# Designing a small binder for a bacterial BLUF protein

A tyrosine sits on one of the target's helices, with a lysine and an arginine a little further along and loops rich in charged residues nearby. This patch of a bacterial BLUF domain-containing protein is the site for a 91-residue minibinder. All the structures and outcomes here are computed, and none has been checked at the bench.

Target sequence: MENCRLIYRSTCRDGFIDNADLRELVSKSAENNRVQGITGMLILSGDQFLQVLEGPSDAVNRLYARIIVDSRHEDLRLISYEQISERHFKDWDMSLVDLYDLPKPARDLLARKYPSRNGIVPIPERVHEAYALLLDAKFLCQGRPWERDSA

Starting binder: QEEDDDDDDEEYNRRYFNFMMSKLFKRLRDAIRNGGDVEAAARKAIKKMIRLAKKAGISREVAREFARQHAPHYLDAEDYELFMRLFDELE

A model of the two together, with the target as the first chain:
Amino acid sequence: MENCRLIYRSTCRDGFIDNADLRELVSKSAENNRVQGITGMLILSGDQFLQVLEGPSDAVNRLYARIIVDSRHEDLRLISYEQISERHFKDWDMSLVDLYDLPKPARDLLARKYPSRNGIVPIPERVHEAYALLLDAKFLCQGRPWERDSA
Amino acid sequence: QEEDDDDDDEEYNRRYFNFMMSKLFKRLRDAIRNGGDVEAAARKAIKKMIRLAKKAGISREVAREFARQHAPHYLDAEDYELFMRLFDELE
């Protein structure tokens, strides 16, 4: 059984859905993802999604096929698909991370690294930059480095 | 404390709201241009505007004034008047 990592971006067609609706949707699908051995993370920045999926290639491929036809977003763009020997998001159950909701220290860190004219963290188009944003979001949510600095 | 950051947070929330609202109005315009039901599209957009305002800590009065100022850039007069009437009907 070979694992892969798939990264894609898209535009939330209902970019007006609040996070409670999105979190409920993600939560209802999480058990199926867990049974199929899929882990990952979903980022929302403004109306842009960035998602990483890790797991068995056949399961990830089937999930991505359903994601492509999901009416809640548009302009999907596959950023990368690769075989992997190690997962980097295995402790994640596909939780939604809305970058707007991050505490100010985390938002400032992201804004400095991913500058934007409107203050919204842009979703990078290059593989390495998109992967870095996903890892940054994971680190900020798990470690809470701003708590150690603001004591 | 929050005092040094109060203006920054308020400006941050306002920038977020403005950005998301510009997307909302553009999509409403596109839906109307594509032959969609204007009233249904407007009601959907208004509900999302109110949700976004709550998320960003923007009062309904401020959101209404934003719509009054900016919706005419995207909607013709007839659609604009309908939008504002529907906005005042929703809670």

The binder's first helix runs past the target's R107, Y100, I120, D47 and F16, while its second reaches the target's D14, N19, D21, D98 and Y100. Each variant is built on the running best and compared with it. Replacements always refer to binder residues.

1. Does F19W leave the target bound more firmly than the starting design does? No, the prediction is less firmly. The binder's F19, on the first helix, rests against the target's I120. Tryptophan is also aromatic, but its larger ring may not fit there. The variant has no reliable pose to confirm this.

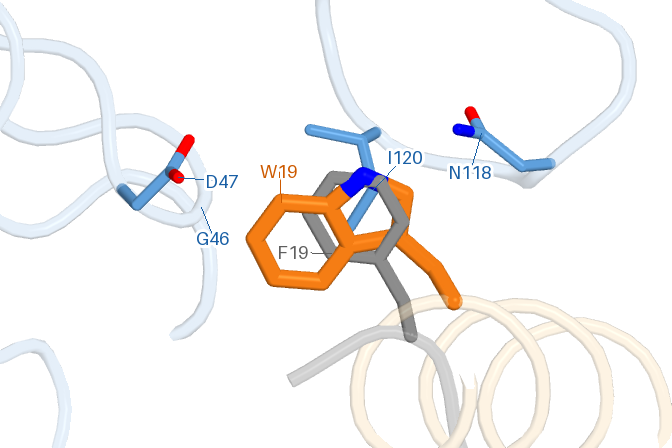
F19W near the target's G46, D47, N118 and I120, with the old side chain gray, the new one orange and target residues blue. Each close-up shows one of several predicted models, with close polar atoms joined by dashes; only those that persist from model to model count as bonds in the text.

2. Does K55A hurt or help binding? It is predicted to hurt badly. From the second helix, K55 hydrogen-bonds to the target's N19, forms a salt bridge with its D98 and lies against its Y100. Alanine has neither the reach nor the charge for this, which probably explains why no dependable pose emerges.

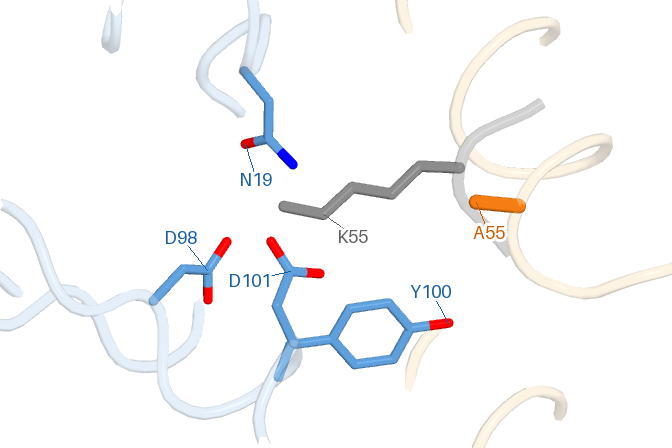
K55A with the target's N19, D98, Y100 and D101.

3. Would a variant with F19T, M20S and K48G bind less well than the running best? Yes, it is expected to. The binder's F19 and M20 cover the target's I120 and G46, and K48, on the second helix, pairs with the target's D14. All the new residues are smaller, and glycine tends to loosen helices. The pose becomes uncertain, and the blame cannot be divided.

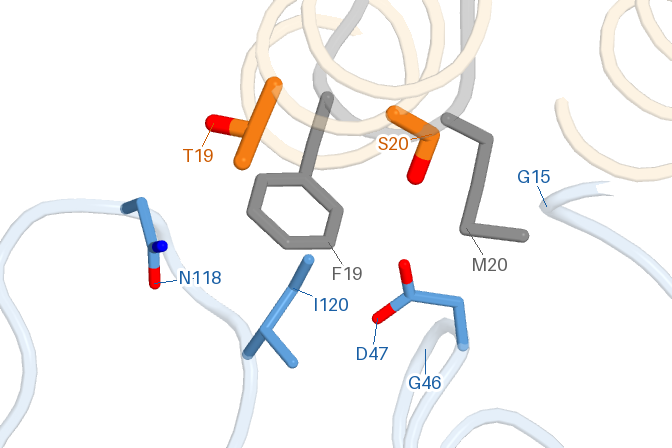
F19T and M20S with the target's G15, G46, D47, N118 and I120.

4. Do D5E, K23P and K55F together tighten the hold on the target? No, the modelled hold is far weaker, with no trustworthy pose. The binder's loop residue D5 touches the target's K104, and K23 forms a salt bridge with the target's D47. Proline removes that charge and may kink the first helix, while phenylalanine cannot make the polar contacts of K55. Either could be enough.

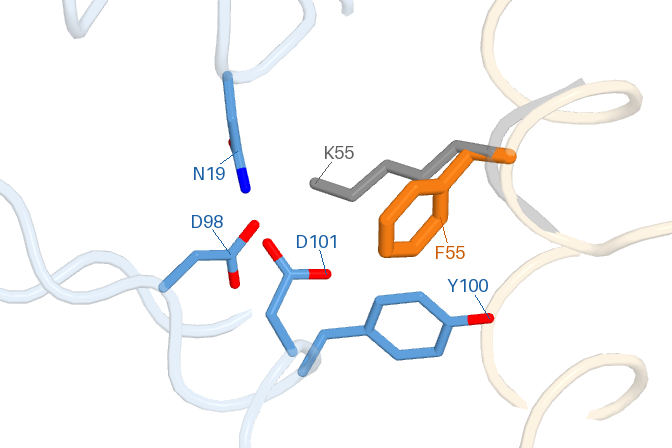
K55F, laid onto the earlier design's pose, with the target's N19, D98, Y100 and D101.

5. Is R51A a help or a hindrance? A help, by prediction. On the second helix, R51 gives up a salt bridge to the target's D21, and the alanine only grazes the target's F16. However, the binder's M20 and K55 now both press against that ring. Removing the long arginine may let the helices settle around it. R51A joins the running best.

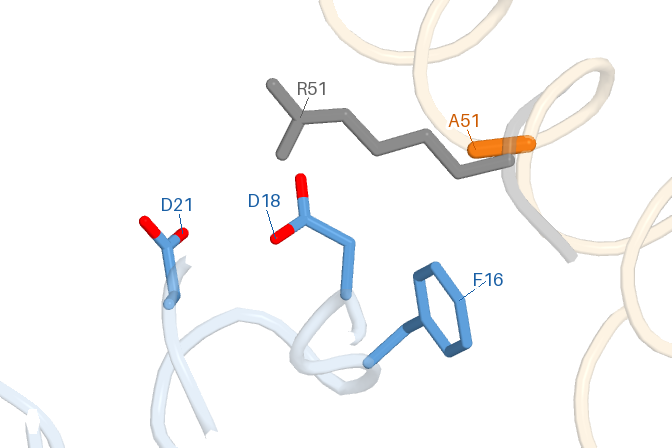
R51A with the target's F16, D18 and D21.

6. Would L52N weaken binding? Yes, the computed loss is large. The binder's L52, also on the second helix, lies against the target's F16. Asparagine is similar in size but polar, and the lack of a credible pose suggests that this spot needs a hydrophobic side chain.

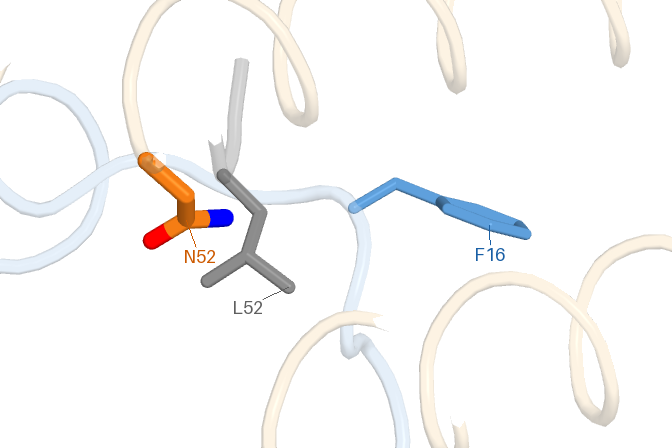
L52N beside the target's F16.

7. Does L24I give a firmer grip than the running best has? Yes, the predicted grip is much firmer. In the running best, the first helix's L24 merely brushes the target's D14, whereas isoleucine sits against the target's F16. Branching closer to the backbone seems to put the same hydrophobic bulk where the ring can use it. L24I is carried forward.

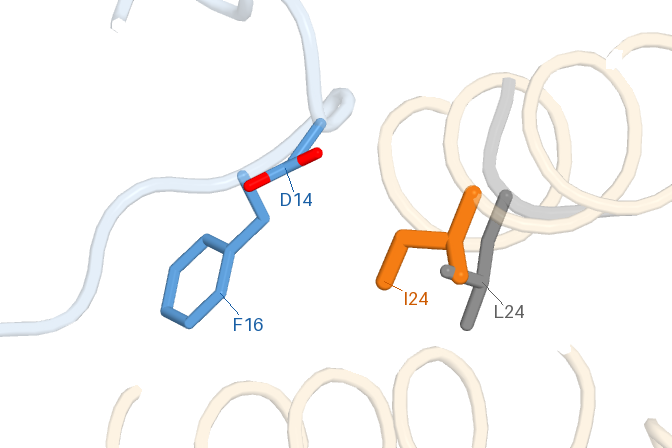
L24I with the target's D14 and F16.

8. Does K44H hurt or help? Neither, in the model. On the second helix, a salt bridge to the target's D14 becomes a hydrogen bond and close packing with the same residue. The binder's R27 also gains a hydrogen bond to the backbone of the target's C12. The exchange looks roughly even, and K44 stays.

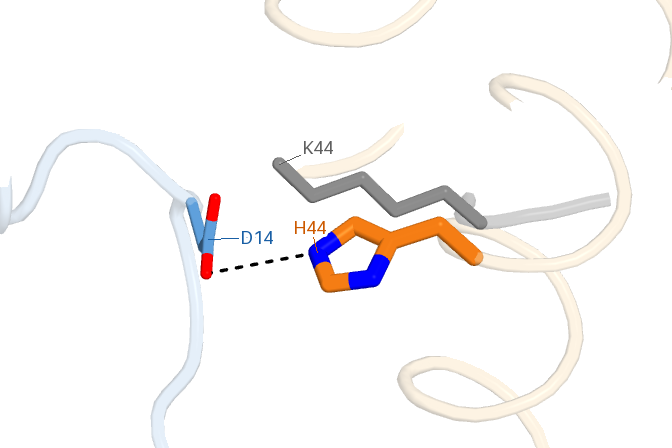
K44H beside the target's D14.

9. Would the R27K variant bind less well? Yes, far less well, the prediction says. From the first helix, R27 hydrogen-bonds to the backbone of the target's R13, lies along its R13 and D14, and forms a salt bridge with its E74. Lysine keeps the charge, but the binder shifts to another pose, where K27 has no lasting contact. Arginine's broader hydrogen-bonding head may help anchor this version of the binder.

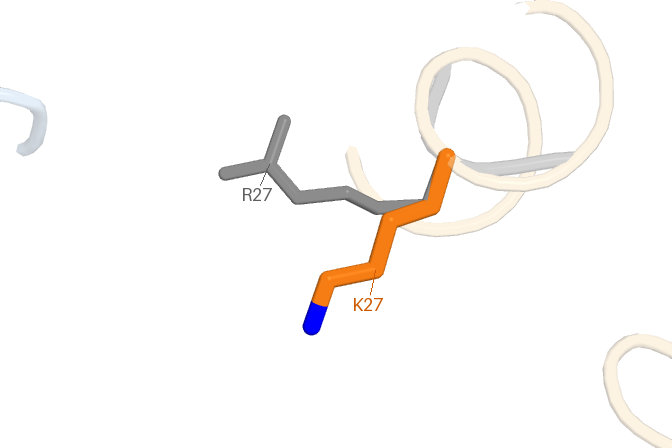
R27K, with the old binder laid onto the new pose and no target residue close enough to draw.

10. Does G36E secure the target more firmly? No, expected binding is about the same. This position lies in a binder loop, where neither glycine nor glutamate keeps in touch with the target. The replacement is set aside.

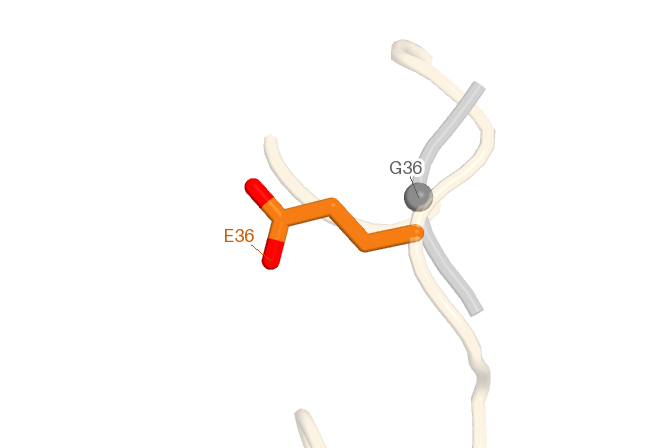
G36E, with no target residue close enough to draw.

11. What does Y12I do for binding, harm or good? The model predicts harm. The binder's Y12, on the first helix, packs against the target's Y100 and R107, while isoleucine only skims the target's N118 and G119. Packing on the target's K104 also passes from the binder's D8 to D9. A broad aromatic ring likely suits the tyrosine and arginine better than a short, branched chain does.

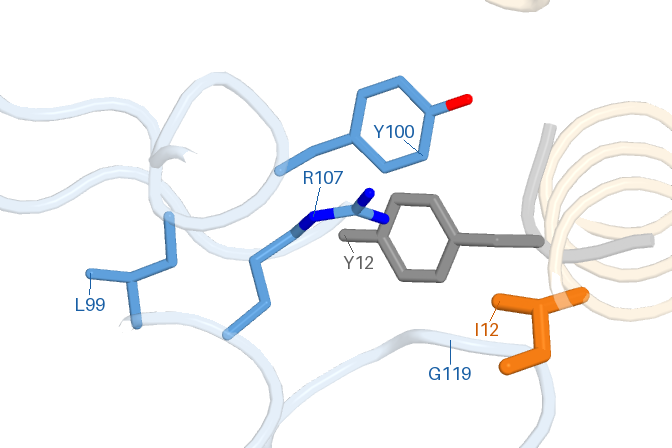
Y12I with the target's L99, Y100, R107 and G119.

12. Would D8E, R27K and P72G together bind less well than the running best? Yes, by a wide predicted margin. The binder adopts a different pose, losing the first-helix salt bridges from position 8 to the target's K104 and from position 27 to its E74. Position 72, on the third helix, has no steady contact before or after. R27K alone gives a similar result, making it the likeliest cause.

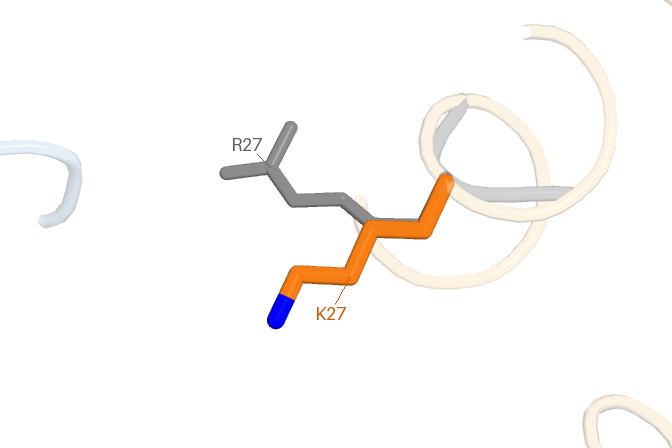
R27K, with the old binder laid onto the new pose and no target residue within drawing range.

13. Does K47Y make for a firmer complex? No, it is computed to be about as firm. Neither residue at this second-helix position stays in contact with the target. Next door, the binder's K48 trades a salt bridge with the target's D21 for a hydrogen bond to the backbone of its F16. The running best is unchanged.

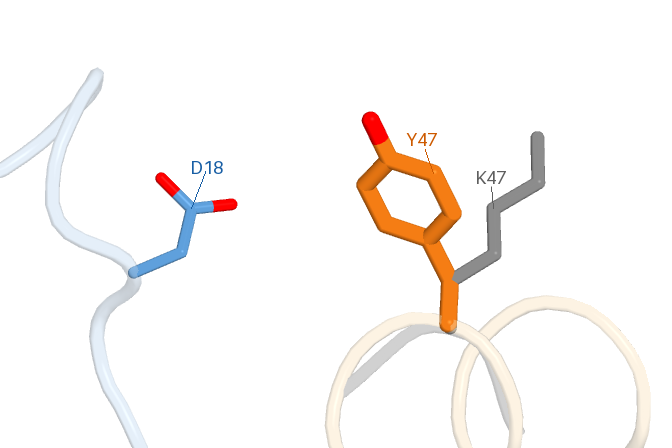
K47Y near the target's D18.

14. Do R27K, K47Y and K48L together hurt or help? They help, according to the model. K27 lacks arginine's backbone hydrogen bond, but here it stays against the target's R13 and D14 and keeps the salt bridge to E74. The binder's Y47 now hydrogen-bonds to the target's D18, and L48 gives up the salt bridge to D21 while still packing on the target's D14 and F16.

Leucine may be a better neighbor for that ring, steadying the pose enough for lysine to serve at position 27. But K48L is never tried alone, so the credit belongs to the combination. All three replacements enter the running best.

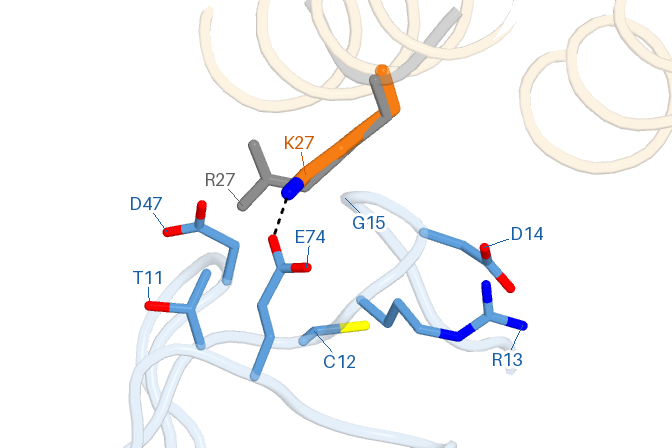
R27K with the target's T11, C12, R13, D14, G15, D47 and E74.

15. Would F19K loosen binding? Yes, it is predicted to be far weaker, and no convincing pose is found. The binder's F19 now rests on the target's N118 and I120, and a charge is probably unwelcome against the isoleucine. With tryptophan also faring worse, both size and hydrophobic character seem to matter here.

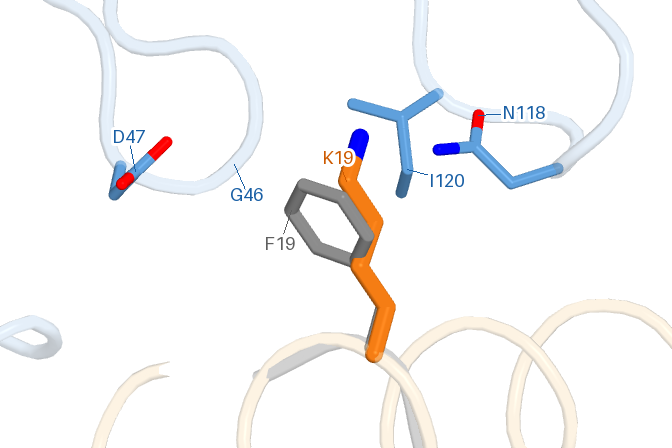
F19K, laid onto the earlier design's pose, with the target's G46, D47, N118 and I120.

16. Do D8E, D9E and G36E leave the target bound more firmly? No, about as firmly in the prediction. The longer acids at binder positions 8 and 9 keep the salt bridges to the target's K104 and R107, and position 36 remains out of contact. Charge appears to matter more than length, and the replacements are not kept.

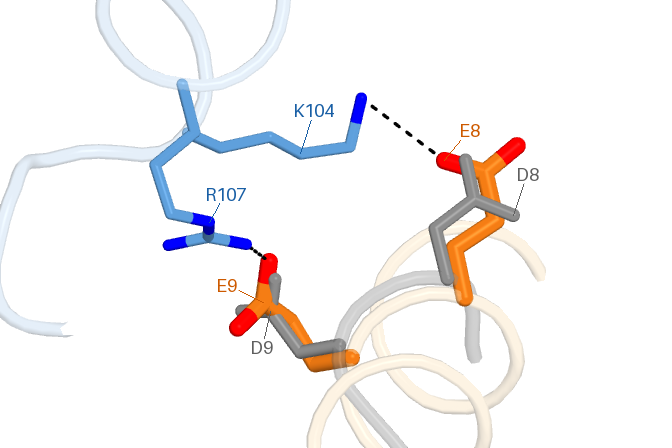
D9E and D8E with the target's K104 and R107.

The best design overall comes from variant 14 and carries L24I, R27K, K47Y, K48L and R51A. It has a confidently modelled interface and is predicted to bind far better than the starting design.

Final binder: QEEDDDDDDEEYNRRYFNFMMSKIFKKLRDAIRNGGDVEAAARKAIYLMIALAKKAGISREVAREFARQHAPHYLDAEDYELFMRLFDELE

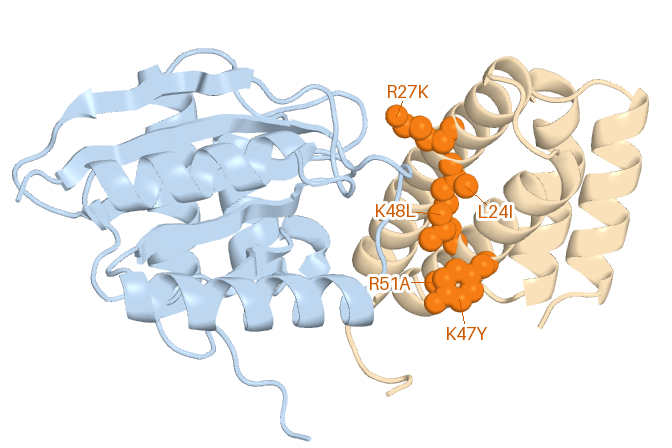
The final complex, with the target pale blue, the binder pale orange and the side chains that differ from the start as orange spheres.

So what does this target want? The predictions favor a close hydrophobic fit around its F16, supplied by the binder's M20, I24, L48 and L52, with a small residue at 51. They also favor tyrosine at binder position 12, against the target's Y100 and R107, and phenylalanine at 19, against its I120.

Around these, the favored design matches charges. The binder's K55 reaches the target's N19, D98 and D101, while K23 and K27 meet the target's D47 and E74. Either acid serves at binder positions 8 and 9, and lysine or histidine at 44. Lysine at 27 fares well only alongside Y47 and L48, so arginine looks safer without them.

The models argue against removing the lysine at binder position 55, putting a polar residue at 52, losing the ring at 12, or adding bulk or charge at 19.